# Fitting a helical minibinder to a peptidase M48-like protein

The surface this binder covers is a mostly helical patch on a peptidase M48-like protein from Neolewinella, with hydrophobic side chains in the middle and polar ones around the rim. The binder is a 75-residue minibinder, changed a little at a time.

Target sequence: MKTFLRLLSVLAAAYLSFFRLSDRHPPPNVPARGISAYAAVSDLASTSSGCALDPNFEPVFHTARGQVQWVFHDLALAAGNDPDSYSIELMQDRRGYRAINAMTCTASRVIWLSVTAWDRLSDNEPALALLLAHELAHADHRNPALLKNDPMTDAERHLLGQLTLRQLEEIAADHRAADLMVLAGYSIAEINQASRFILADGGALAFSGATQTHPAGRDRANLMTFYLGRKMLTQFSR

Starting binder: MSEEIKELIKLAEEAKKALEESGAAKGFEKVKELVEKMKTLPDTDEEVKEKLKQIIYELIIMMLQLVTEEQEAKK

At the outset, the binder's third helix lays Y57, I60, I61 and L64 along the target stretch from T225 to L233, then continues toward the target's N192, Q193 and R196. Its second helix gathers F28, V31, K32 and V35 around the target's F236. Every structure and outcome here comes from computer prediction, and none has been confirmed by experiment.

## Y57→H/I61→V

What do two smaller side chains in the third helix do? The mutant scores above the starting design, and both changes carry forward.

Histidine at 57 keeps tyrosine's contacts with the target's M152, F226, G229 and R230, including a hydrogen bond to the F226 backbone, but gives up those with P151, T153 and E156 and the hydrogen bond to R230. Valine at 61 still meets T225 and F226. The binder also resettles, and its E50 no longer sits close to the like-charged target D150. Smaller residues may allow a more comfortable seat, though neither change can be credited alone.

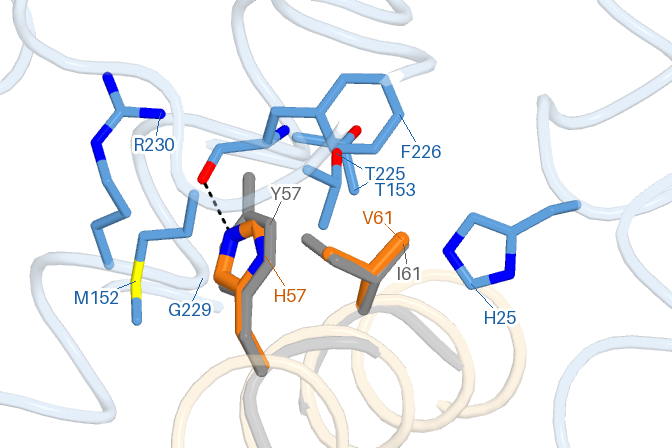
Y57→H/I61→V near target M152, T225, F226 and R230, with old side chains in gray, new ones in orange and target residues in blue. Dashes in these pictures mark polar contacts in a single prediction; the discussion ignores those that don't recur across predictions.

## I9→T/E20→N

Does the first helix matter, when neither of these positions has a lasting contact with the target? The modelled interaction gets much weaker.

The new residues make no lasting contact either, yet the binder moves. Its F28, V31 and V35 all leave the target's F236, with F28 and V35 turning to A12 and L8 instead. Threonine and asparagine are both poor helix formers, so an indirect effect through the binder's fold is plausible.

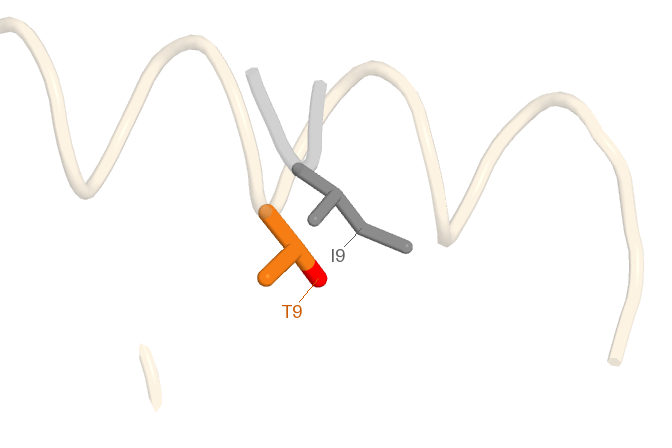
The I9→T change, with no target residue close enough to draw.

## L64→G/E69→A

What happens when two side chains are trimmed back? This mutant falls far below the best design so far.

The binder's L64 had rested against the target's I188, T225 and L228, while E69 only grazed R196. The mutant cannot be placed reliably on the target, so there are no new contacts to read. Glycine is the likelier culprit, since it removes a hydrophobic side chain and loosens a helix.

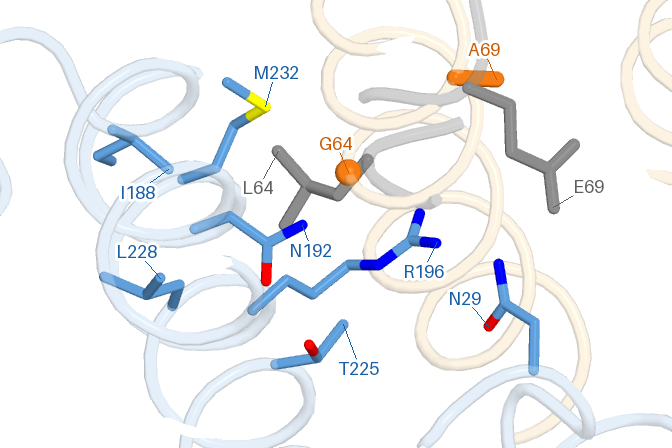
L64→G/E69→A overlaid on the earlier design's pose, near target I188, R196, T225 and L228.

## Q54→S/H57→Y

How does tyrosine fare back at 57, with serine nearby? The pair underperforms badly in silico.

Tyrosine regains its hydrogen bond to the target's E156, but neither position now touches M152, whose backbone had been hydrogen-bonded to the binder's Q54. As the binder repositions, its V61 loses T225 and its E72 loses a salt bridge to R196. Serine may be too short to hold the M152 loop, although the tyrosine could share the blame.

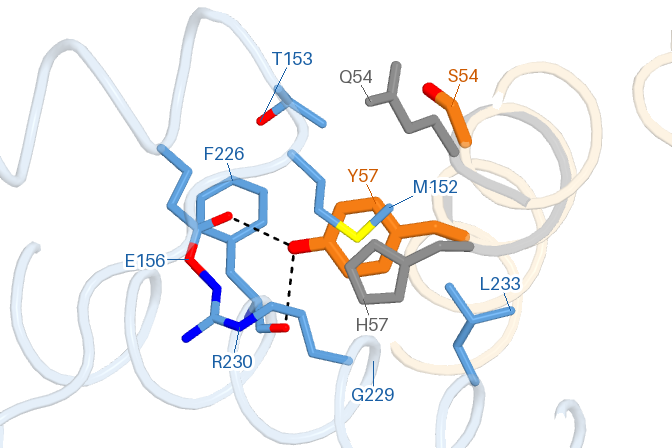
Q54→S/H57→Y beside target M152, T153, E156, F226 and R230.

## H57→Q/L64→M

Can flexible side chains of similar character stand in at 57 and 64? The result is expected to be a far weaker binder.

H57 had sat against the target's M152, F226, G229 and R230, and L64 against I188, T225 and L228. With both replaced, the prediction finds no trustworthy arrangement. Glutamine lacks the flat ring and methionine the branched shape, so either site may need a particular fit as well as the appropriate polarity.

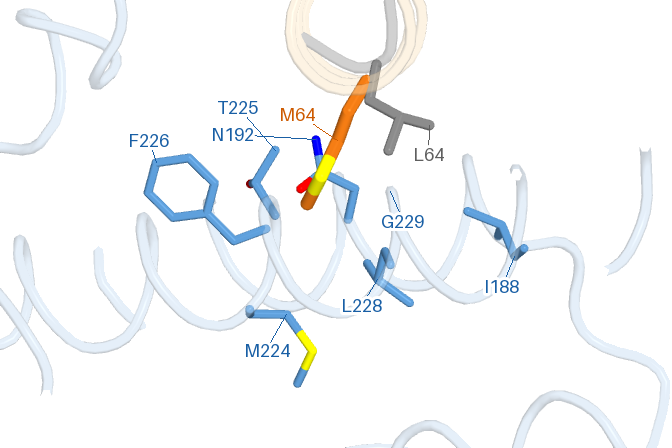
L64→M overlaid on the earlier design's pose, among target I188, N192, T225 and L228.

## K51→E/T68→N

What comes of a charge reversal and a polar swap? The modelled interaction gets stronger, and this mutant becomes the best design so far.

Binder position 51 stays clear of the target with either charge. Asparagine at 68 remains against the target's Q193 and R196 but drops threonine's hydrogen bond to N192. The binder moves somewhat, and its E72 loses the salt bridge to R196. These contacts do not explain the gain.

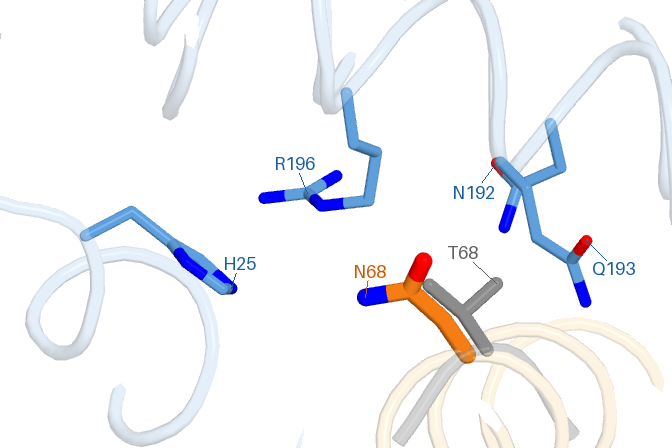
T68→N next to target N192, Q193 and R196.

## Q65→N/E69→A

Does shortening two polar residues make a difference? The mutant scores about level with the best design so far and is not kept.

Asparagine at 65 preserves glutamine's hydrogen bond to the target's R196 and picks up F19 as the binder adjusts. Position 69 has no lasting contact in either form. That E69→A is tolerated here strengthens the suspicion that glycine at 64 caused the earlier drop.

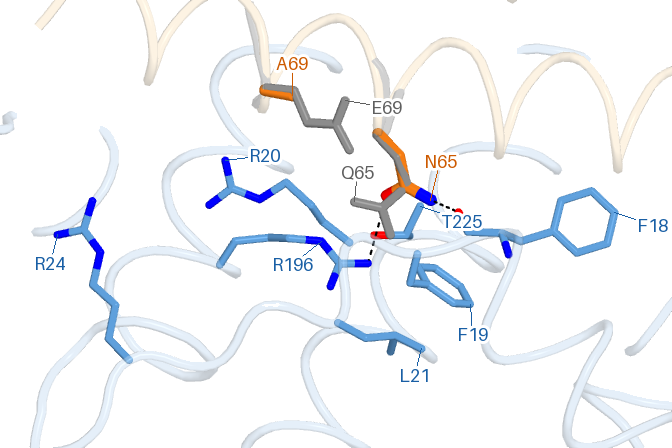
Q65→N/E69→A with target F19, L21 and R196 nearby.

## V48→E/L66→V

What if one hydrophobic residue gains a charge and another shrinks? In silico, the result is a near tie, and the changes are dropped.

Neither binder position engages the target consistently, before or after, which probably explains the indifference.

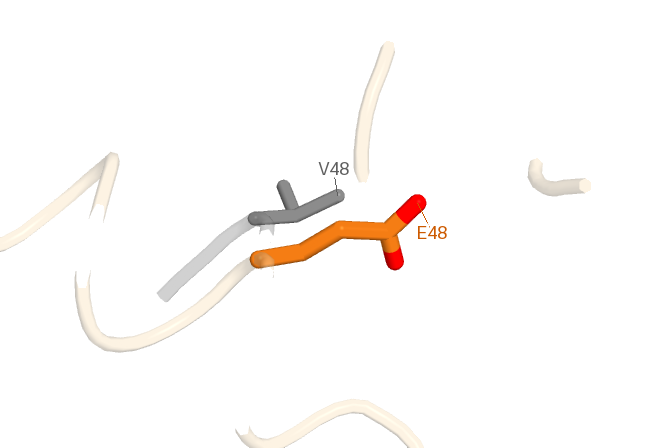
The V48→E change, with no target residue within drawing range.

## M62→V/L64→N

How does a polar amide at 64 do alongside valine at 62? The mutant scores far below the best design so far.

The binder's M62 had no regular partner on the target. L64 had its hydrophobic neighbours I188, T225 and L228, plus a hydrogen bond from its backbone to N192. No dependable complex emerges for the mutant. Asparagine is near leucine in size, but burying an amide in such a greasy site is probably costly.

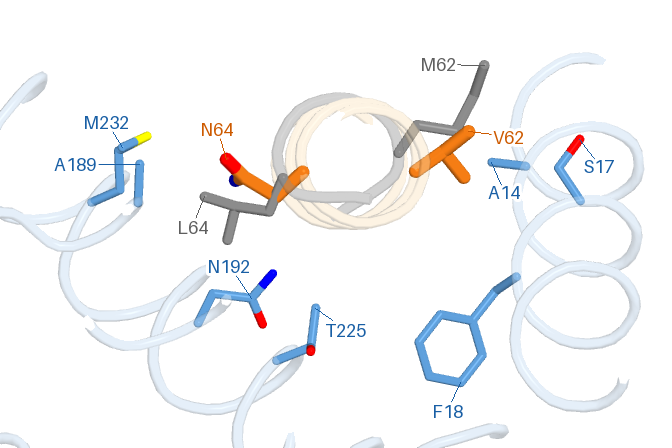
M62→V/L64→N overlaid on the earlier design's pose, near target F18, N192, T225 and M232.

## V31→I/V67→E

What about replacing two valines, one in each contacting helix? This mutant outperforms the best design so far in silico and takes its place.

Isoleucine at 31 only brushes the target's F236, where valine made firmer contact. Glutamate at 67 skims A189 and Q193 just as valine did. The contacts offer no clear reason for the gain, though a charged residue may suit this peripheral spot, and both new residues favor a helix more than valine does.

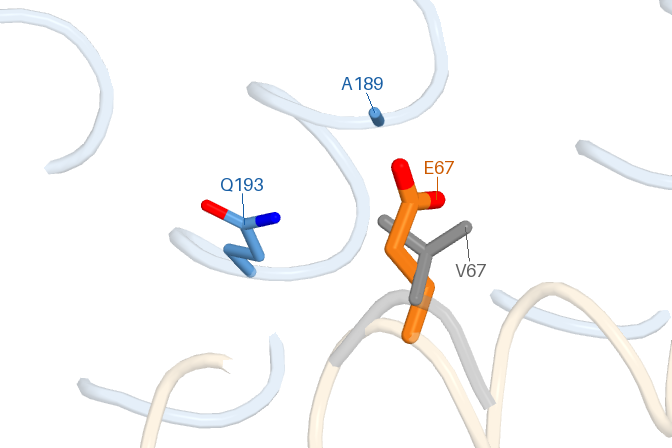
V67→E beside target A189 and Q193.

## I9→L/Q65→N

Do two conservative swaps move the prediction? The modelled interaction stays about as strong, so neither is adopted.

Leucine at 9 reaches the target's L11, which isoleucine did not. Asparagine at 65 hydrogen-bonds to R196, where glutamine now only grazed L21 and S22. In a somewhat altered pose, the binder's K16 finds F18 and its V48 leaves M1. These trades around the edge appear to add little overall.

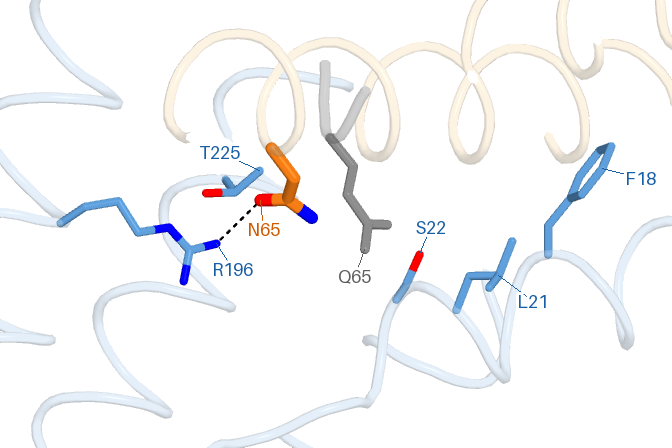
Q65→N among target F18, L21, S22 and R196.

## M62→Y/Q65→N

What does an aromatic residue at 62 bring to the same asparagine? The mutant is expected to bind about as well as the best design so far, which stays in place.

Tyrosine hydrogen-bonds to the target's R24, whereas methionine had no partner. The binder shifts, its N65 again bonds to R196, and its K16 meets F18. Exposed hydrogen bonds compete with water, which may be why these earn nothing.

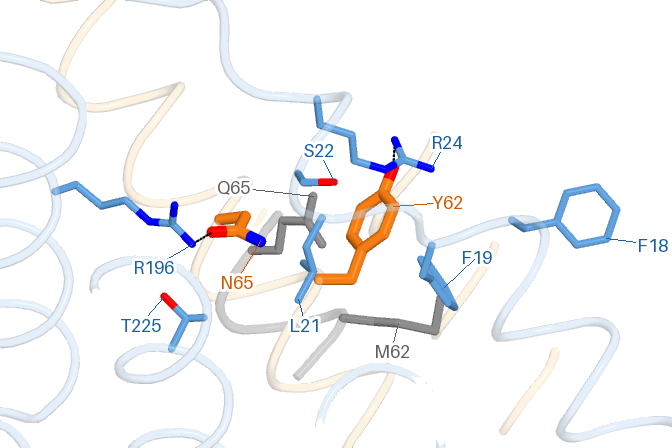
M62→Y/Q65→N near target F18, R24 and R196.

## E58→G/N68→T

How does threonine do back at 68, paired with glycine at 58? The two designs score much the same, and the mutant is set aside.

T68 recovers the hydrogen bond to the target's N192 and touches Q193 as well as R196. Position 58 loses T153, and the binder's H57 loses M152, while its I9, K16 and L59 gain contacts with the target's L7 or V10. Gains and losses may cancel, so this does not show that asparagine at 68 drove the earlier improvement.

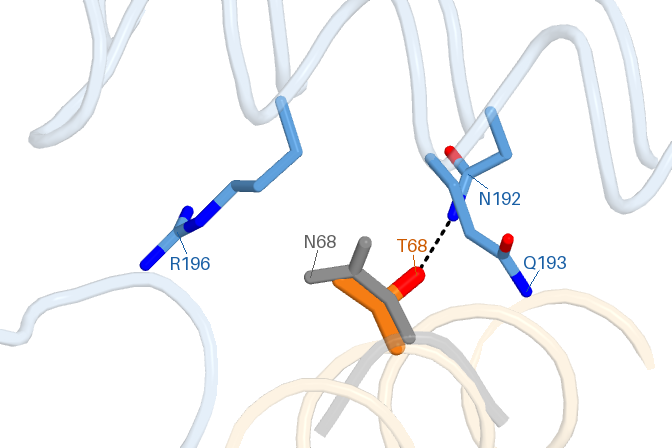
N68→T beside target N192, Q193 and R196.

## F28→R/L64→Y

What happens when an aromatic ring leaves 28 and another arrives at 64? The modelled interaction weakens sharply.

The binder's F28 had leaned on the target's F236, which arginine hardly reaches. Tyrosine at 64 keeps I188 and T225 and touches N192 and M232, but loses L228 and the backbone hydrogen bond to N192. The binder's M63 also comes away from M232. Tyrosine may be too bulky, and the lost aromatic contact could hurt as well.

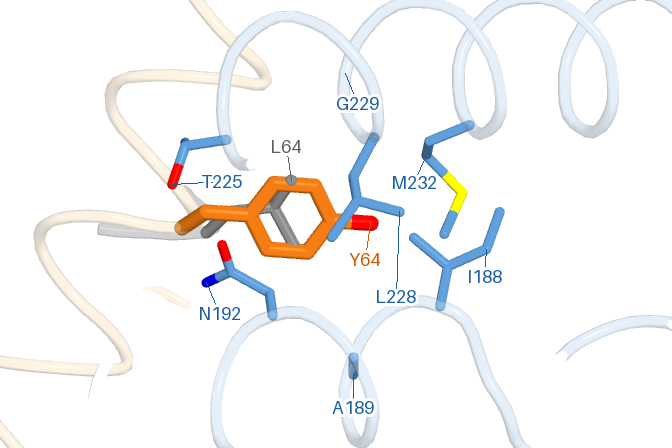
L64→Y among target I188, N192, T225, L228 and M232.

## E13→K/K16→Q

Does rearranging charge on the first helix register? Performance in silico is essentially unchanged, and the changes are not kept.

Binder position 13 stays off the target, and glutamine at 16 makes only glancing contact with the target's V10 and A14, where lysine had none that lasted. Both seem too peripheral to matter much.

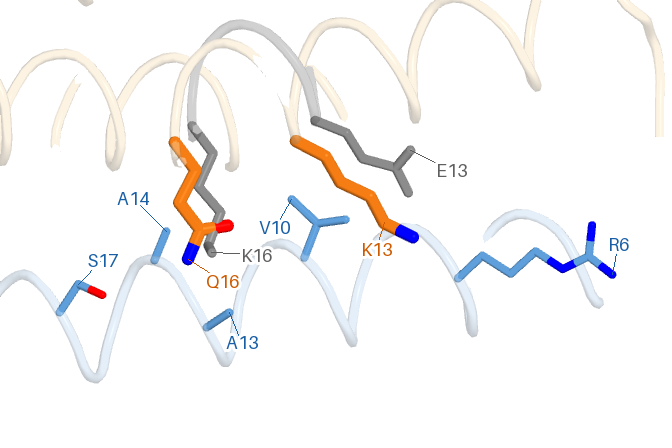
E13→K/K16→Q near target V10 and A14.

## What this target wants from a binder

The overall best design carries V31→I, K51→E, Y57→H, I61→V, V67→E and T68→N. It scores far above the starting design, and its interface is predicted with confidence.

Final binder: MSEEIKELIKLAEEAKKALEESGAAKGFEKIKELVEKMKTLPDTDEEVKEELKQIIHELIVMMLQLENEEQEAKK

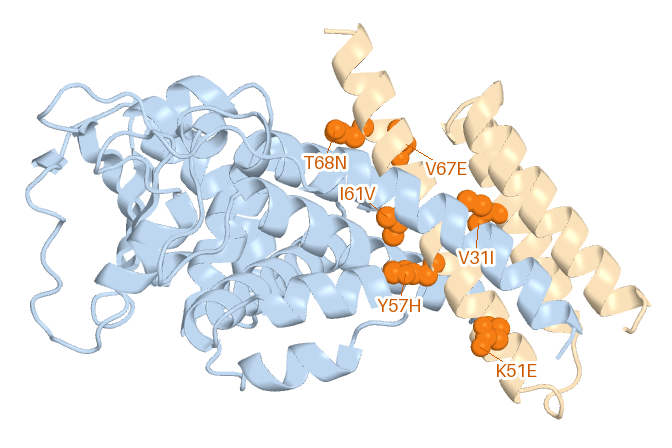
The final complex, with the target in pale blue, the binder in pale orange and side chains that differ from the start as orange spheres.

The predictions favor a helix that presents a compact hydrophobic face to the target's T225 to L233 stretch. Leucine at binder position 64, against I188, T225 and L228, is the clearest preference: every mutant with glycine, methionine, asparagine or tyrosine there fares far worse, although each carries a second change. The binder's I56, I60 and M63, never varied, extend this face toward M232 and L233. Histidine at 57, hydrogen-bonded to the F226 backbone, is favored together with valine at 61.

The modelled interface also relies on the target's F236, surrounded by the binder's F28, K32 and V35, and both mutants that pull position 28 away from it score much lower. Polar residues suit the rim near Q193 and R196, with either asparagine or threonine at 68, but extra hydrogen bonds there bring no evident reward.

The predictions argue against replacing L64, disturbing the ring at 28, or altering 57 together with Q54. They also advise care with helix-weakening residues in the first helix, where changes that never touch the target can still accompany a large loss.